Side-chain substitutions in a minibinder against a YdhG-like protein

A site that mixes aromatic and aliphatic side chains with charged groups and open backbone poses a double problem: a binder must cover the nonpolar surface while replacing the water it strips from polar atoms. The target here, a YdhG-like domain-containing protein from Actinomycetes, presented such a site across its strands and loops. All structures were modelled, and computation, not measurement, decided whether a substitution strengthened, weakened or maintained binding.

Target sequence: MGDGTAVHEWLGGLDAQGRGRAEELSALVLSADPRLEQAIKWGRLTFTTADDWHHWLCGIAVTKKGVKLVFHKGALLEDPQRVLIGSGRYVREVSAEAALRQAEDTVALVRSAIAHQTDMLE

Starting binder sequence: GFREFTIRELRSAYRSFGAFLEYLTETMPKEGPADPANVNSYRKAKADQDEVLTILRAKERAAA

Here is the predicted structure of the unmutated complex.
């Protein structure tokens, strides 16, 4: 499948630590709902449902500063445990380490993103 | 694709890409080179935002 090949190649380009963290974080995200799909979009491992890549949910970024889960509409999500960080208008993020430590809360955020997938920014 | 979006959906997509681009800019260092992964993400998201804007403006003209 084309998505699986691109994801495999993207992961293969990471150093061992970055790849391992990205794989762990991806597994956590995917555990939230069996309808989740992943692909490489905008140079990131990106997640959606229903083949709807115009209303994507979140993505995994790997940089020199580490591995992060990024919710581009994160300000719209309920985050009662304050897992997400960021002060911008919409985008919120969480490090892979923090997301894995707070796995249940992270899964809840992914499910909230699914529930709000087609909500429009006004 | 984006050509199937309504004007309201295109405005929302434009704002979403704009927020993402602003975030990427804020994560870039003031001195020294930006992380190549963030530069790559910026370029691709900017291209999508430009496409959205082009289609949005065309639809706004047609509705005027």
């Amino acid at each position: 499948m084309g998505d699986g090949t691109a994801v495999h190649e993207w992961l293969g380009g990471l150093d061992a630590q970055g790849r391992g963290r990205a794989e762990e974080l991806s597994a956590l995200v995917l555990s939230a709902d069996p309808r989740l799909e992943q692909a490489i979009k905008w140079g990131r491992l990106t997640f959606t449902t229903a083949d709807d890549w115009h209303h994507w949910l979140c993505g995994i970024a790997v940089t020199k500063k580490g591995v992060k889960l990024v919710f581009h509409k994160g300000a719209l999500l309920e985050d009662p445990q304050r897992v997400l960080i960021g002060s911008g208008r919409y985008v919120r993020e969480v490090s892979a380490e923090a997301a894995l430590r707070q796995a249940e809360d992270t899964v809840a955020l992914v499910r909230s993103a699914i529930a709000h997938q087609t909500d429009m920014l006004e | 694709g984006f050509r199937e979006f309504t004007i309201r959906e295109l405005r929302s997509a434009y704002r979403s890409f704009g927020a993402f681009l602003e975030y990427l800019t804020e994560t870039m260092p003031k001195e020294g080179p930006a992380d190549p992964a963030n530069v790559n993400s910026y370029r691709k998201a900017k291209a999508d935002q430009d496409e959205v804007l082009t289609i949005l403006r065309a639809k706004e003209r047609a509705a005027a």

The 64-residue binder began with a loop resting on target His54. Its first helix ran from target Met120, Leu121 and Glu122 past Trp42 and Trp56 to Val70, Val91 and Glu93. A connecting loop met target Thr63 and Lys64, and the second helix faced target Trp42 and Arg44. Each trial made substitutions in the best binder so far, called the parent, and was compared with it.

Trial 1. Leu24→Ala, in the first helix, came out behind the parent in the prediction. The leucine had only grazed target Arg44, yet the alanine variant could not be placed reliably on the target. So marginal a contact hardly explained the loss, and the leucine may instead have supported the binder's own packing. Leu24 was retained.

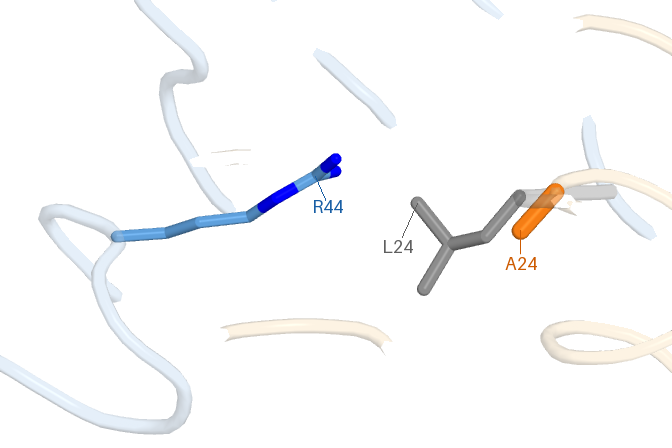
Leu24→Ala beside target Arg44, with the variant laid onto the parent's pose, the old side chain in gray, the new one in orange and the target in blue. Here and below, any dashes link polar atoms that lie close in one sampled model; the text goes by what most predictions agree on, which may be fewer bonds.

Trial 2. Gly1→Ser, Phe5→Met and Ser41→Thr together came out far ahead in the prediction. In the opening loop, Ser1 gained a backbone hydrogen bond to target His54, and Met5 lay against that ring as phenylalanine had. In the second helix, Thr41 kept the hydrogen bond to the backbone of target Trp42 and traded one with target Arg44 for packing against both residues, plausibly through its added methyl group. Elsewhere, the salt bridge from binder Arg8 to target Glu122 was lost, along with some packing by binder Ser12 and Phe20. No substitution could be credited alone, and all three were carried forward.

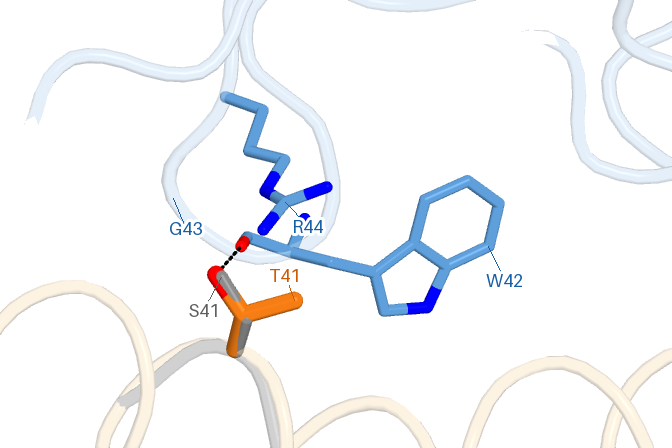
Ser41→Thr with target Trp42, Gly43 and Arg44.

Trial 3. With Lys44→Leu in the second helix, the design came out ahead in the prediction. Both side chains packed against target Trp42. Leucine probably suited the indole better because it offered a compact hydrocarbon surface with no charge to keep solvated. This variant became the parent.

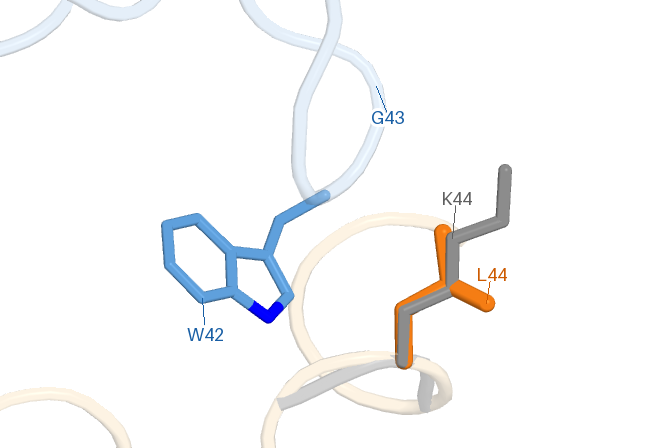
Binder Lys44→Leu with target Trp42 and Gly43.

Trial 4. Phe2→Gln, Tyr23→Asn and Thr41→Trp left the design far behind in the prediction. In the parent, Phe2 had rested on target His54, while Tyr23 had covered target Val70, Val91 and Glu93 and hydrogen-bonded to target Lys68 and Glu93. The variant had no dependable placement, so its contacts could not be read. Asparagine was probably too short and polar to replace the tyrosine, although the other two substitutions may have contributed. None was kept.

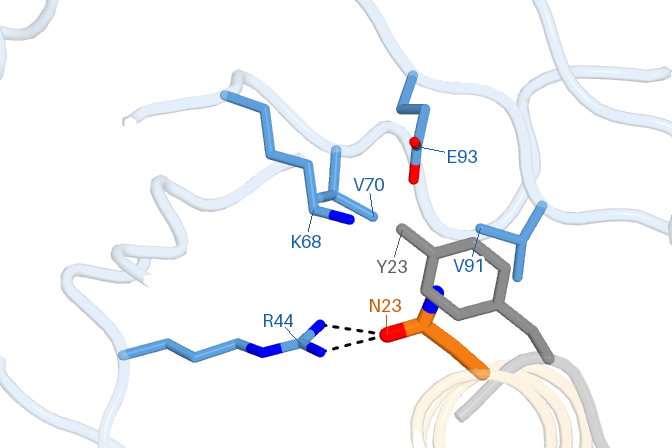
Tyr23→Asn among target Arg44, Lys68, Val70, Val91 and Glu93.

Trial 5. The single substitution Arg15→Gln came out behind in the prediction. From the first helix, arginine had lain along target Leu121 and Glu122 and hydrogen-bonded to the Leu121 backbone, whereas glutamine scarcely reached either. Length and positive charge both seemed useful at this acidic end of the target chain, and Arg15 stayed.

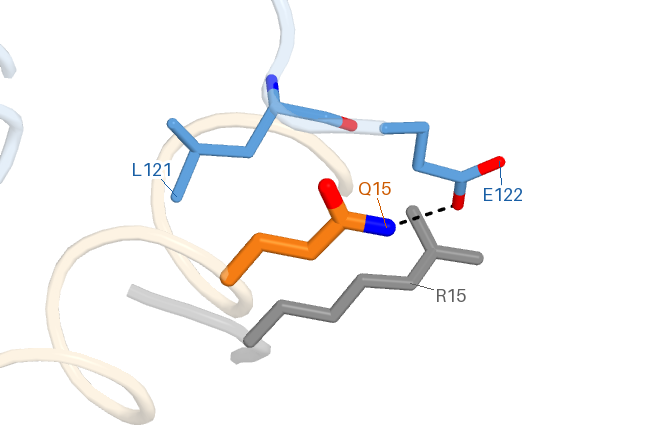
Arg15→Gln with target Leu121 and Glu122.

Trial 6. The prediction put the pair Phe2→Tyr and Thr27→Ser ahead of the parent. Either ring at binder position 2 packed against target His54, and either side chain at position 27, in the first helix, only brushed target Lys65. These unchanged contacts did not account for the gain. Both substitutions entered the parent.

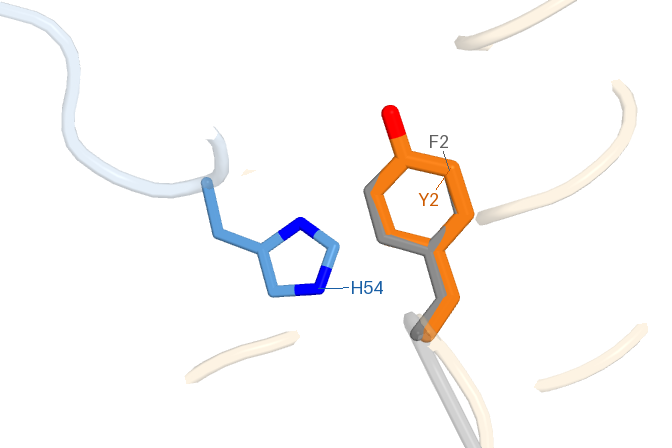
Phe2→Tyr beside target His54.

Trial 7. Thr41→Trp, Leu44→Phe and Ala45→Met, all in the second helix, came out behind in the prediction. Packing spread, with Trp41 reaching target Ala61 and Val70, Phe44 reaching target Gly43, and Met45 meeting target Trp42 and Trp56. However, the hydrogen bonds from Thr41 to the target Trp42 backbone and from binder Asn38 to target Arg44 disappeared. The added bulk and a new backbone hydrogen bond from binder Ala37 to Arg44 apparently failed to repay those losses, and the parent stood.

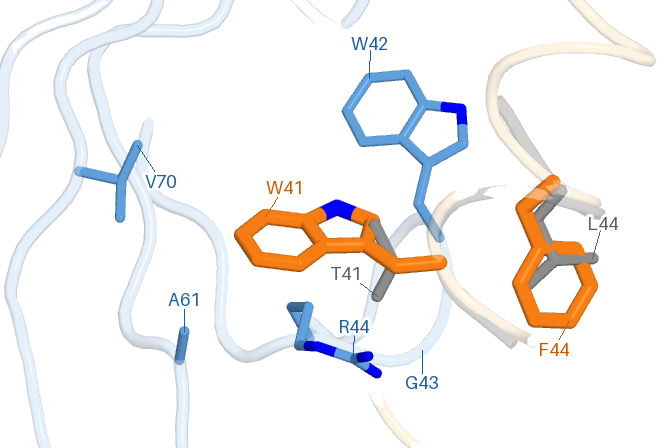
Binder Thr41→Trp and Leu44→Phe with target Trp42, Gly43, Arg44, Ala61 and Val70.

Trial 8. Lys30→Ala, Gly32→Glu and Ala34→Pro came out about level with the parent in the prediction. Binder positions 30 and 34 had no lasting contact with the target before or after. Glu32, in the connecting loop, formed a salt bridge with target Lys65 but brought no evident benefit in this combination, perhaps because water competes well for exposed charges. The set was not adopted.

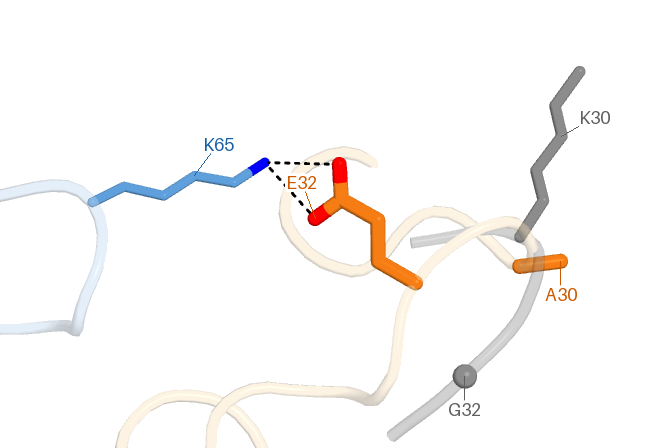
Gly32→Glu and Lys30→Ala with target Lys65.

Trial 9. A variant carrying Tyr2→Phe and Gly32→Ser fell behind in the prediction. Phe2 still lay against target His54, Ser32 found no stable partner on the target, and binder Phe20 gained packing against target Arg44, so the contacts gave no clear cause. Together with trial 6, the result suggested a preference for tyrosine, although losing a flexible loop glycine could also have mattered. The parent was unchanged.

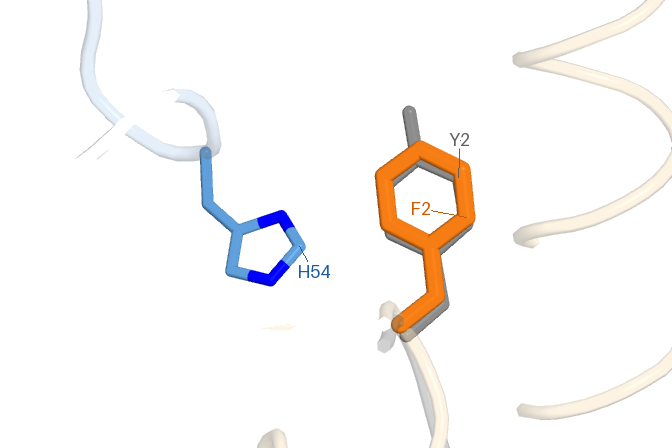
Tyr2→Phe beside target His54.

Trial 10. Arg15→Tyr, Phe17→Leu and Thr41→Met came out far behind in the prediction. Tyr15 touched target Leu121 but lacked arginine's hydrogen bonds to the backbone of Leu121 and Glu122. Met41 packed against target Gly43, Arg44 and Ala61 and gave up the bond to the Trp42 backbone, while Leu17 still met target Trp42 and Trp56. Binder Ser1 and Ser12 also lost hydrogen bonds. New packing again seemed a poor exchange for polar pairing, and the variant was discarded.

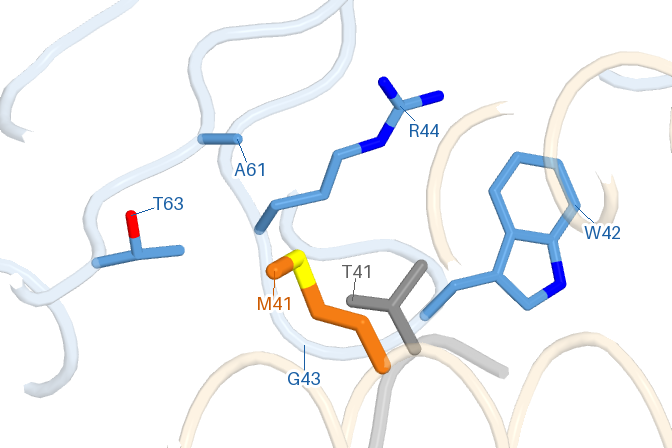
Thr41→Met with target Trp42, Gly43, Arg44, Ala61 and Thr63.

Trial 11. On its own, Lys30→Ala finished roughly even with the parent in the prediction. Neither residue engaged the target consistently from the end of the first helix, suggesting that this side chain mattered little. Lysine remained.

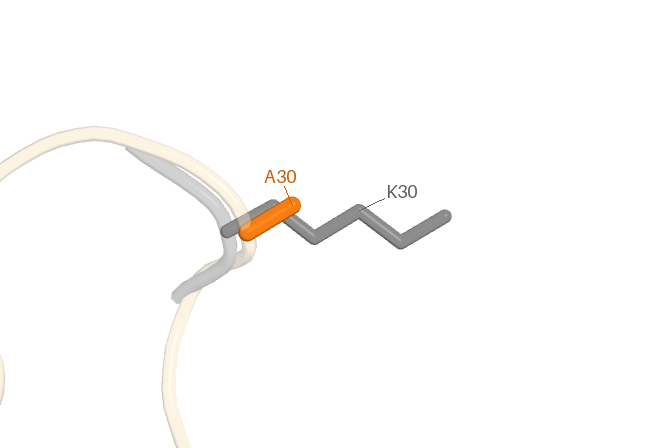
Lys30→Ala, with no target residue near enough to be drawn.

Trial 12. Combining Glu9→Asp, Ser27→Thr and Asp48→Phe put the design far behind in the prediction. Asp9, a methylene shorter than glutamate, nearly lost touch with target Met120, and Thr27 made no persistent contact. Phe48 packed against target Trp42 but could not keep aspartate's hydrogen bond to it. Hydrogen bonds from binder Ser1 and Arg15 also vanished, so the damage may have been spread across the interface. All three substitutions were dropped.

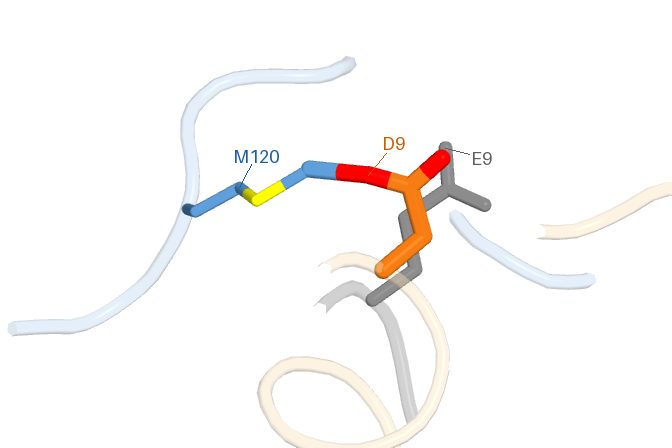
Glu9→Asp beside target Met120.

Trial 13. Ser1→Gly, Phe17→Leu and Asn38→Asp came out far behind in the prediction. Gly1 lost the backbone hydrogen bond to target His54, and Leu17 met only target Trp42 where phenylalanine had also covered Trp56. Asp38 turned a hydrogen bond with target Arg44 into a salt bridge, which either was unhelpful or could not offset the other changes. The parent was kept.

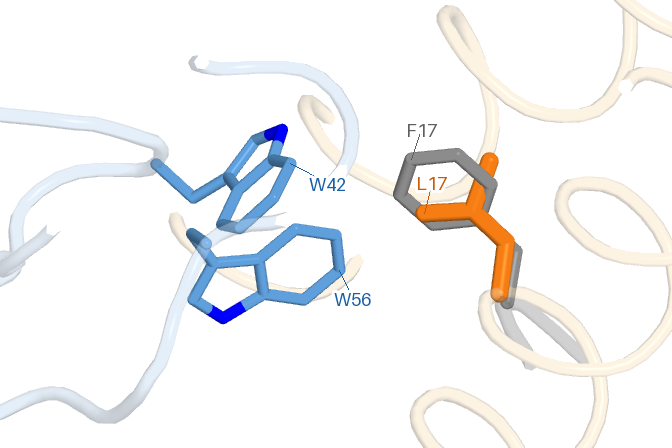
Phe17→Leu with target Trp42 and Trp56.

Trial 14. With Glu22→Arg, Asp35→Gln and Thr41→Asp, the design landed far behind in the prediction. Arg22 lost a glancing contact with target Arg89. Gln35 released the connecting loop's hold on target Thr63 and the Lys64 backbone. Asp41 formed a salt bridge with target Arg44, but the hydrogen bond to the target Trp42 backbone went, as did that from binder Asn38 to Arg44. The ion pair probably displaced more useful interactions, though its effect was not isolated. Nothing was carried forward.

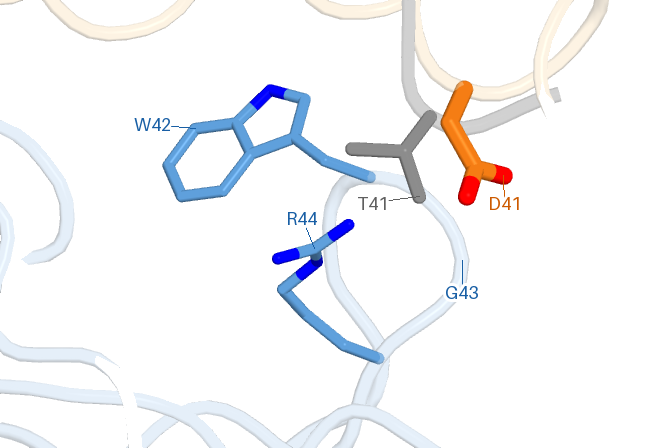
Thr41→Asp with target Trp42, Gly43 and Arg44.

Trial 15. Leu24→Asp alone came out far behind in the prediction. Aspartate made a salt bridge with target Arg44, and the binder shifted on the site. Binder Phe20 gained packing, but Asp35 lost target Thr63 and Lys64, and Asn38 lost its hydrogen bond to target Arg44. Since alanine had also fared poorly, a sizeable hydrophobic residue here probably helped hold the binding surface in shape. Leucine stayed.

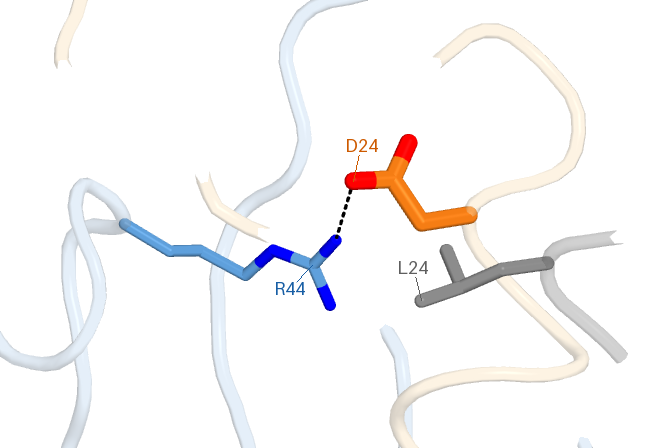
Leu24→Asp beside target Arg44.

Trial 16. Pro29→Glu, Ala34→Pro and Gln49→Tyr came out ahead in the prediction. None of these positions contacted the target steadily before or after, but the backbone of binder Lys30 gained a hydrogen bond to target Lys65. Removing a proline from the first helix and placing one in the loop may have repositioned the backbone between them. Pro34 had given no evident gain with different partners in trial 8, and a role for Tyr49 could not be excluded. All three were kept.

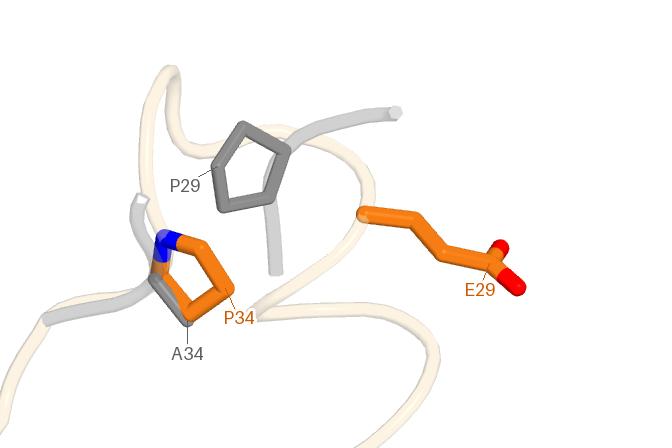
Pro29→Glu and Ala34→Pro, with no target residue near enough to be drawn.

The design from trial 16 was the best overall and came out far ahead of the start in the prediction, with a confidently modelled interface. It carried Gly1→Ser, Phe2→Tyr, Phe5→Met, Thr27→Ser, Pro29→Glu, Ala34→Pro, Ser41→Thr, Lys44→Leu and Gln49→Tyr.

Final binder sequence: SYREMTIRELRSAYRSFGAFLEYLTESMEKEGPPDPANVNTYRLAKADYDEVLTILRAKERAAA

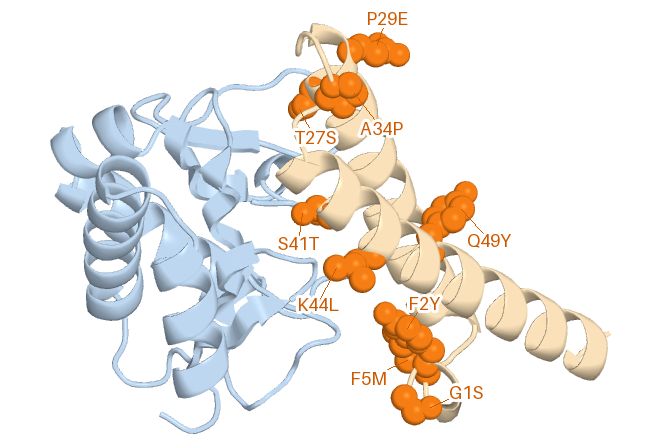
The whole final complex, with the target in pale blue, the binder in pale orange and the side chains that differ from the start as orange spheres.

The predictions favored a binder that combined close packing with hydrogen bonds, many of them to the target's backbone. Single substitutions gave the clearest evidence: leucine at binder position 44 against target Trp42, a long cationic arginine at 15 against target Leu121 and Glu122, and a hydrophobic leucine at 24 despite its marginal contact.

Combined substitutions pointed less firmly to aromatic binder residues, with Tyr2 on target His54, Phe17 across target Trp42 and Trp56, and Tyr23 over target Val70, Val91 and Glu93. They also favored compact hydrogen-bonding residues, namely binder Asn38, Thr41 and Asp48 around target Trp42 and Arg44, Asp35 at the target Lys64 backbone, and Ser1 at target His54. The predictions disfavored designs that shortened binder Glu9, Arg15 or Tyr23, put a bulky residue at position 41, or gained a salt bridge to target Arg44 while giving up existing hydrogen bonds.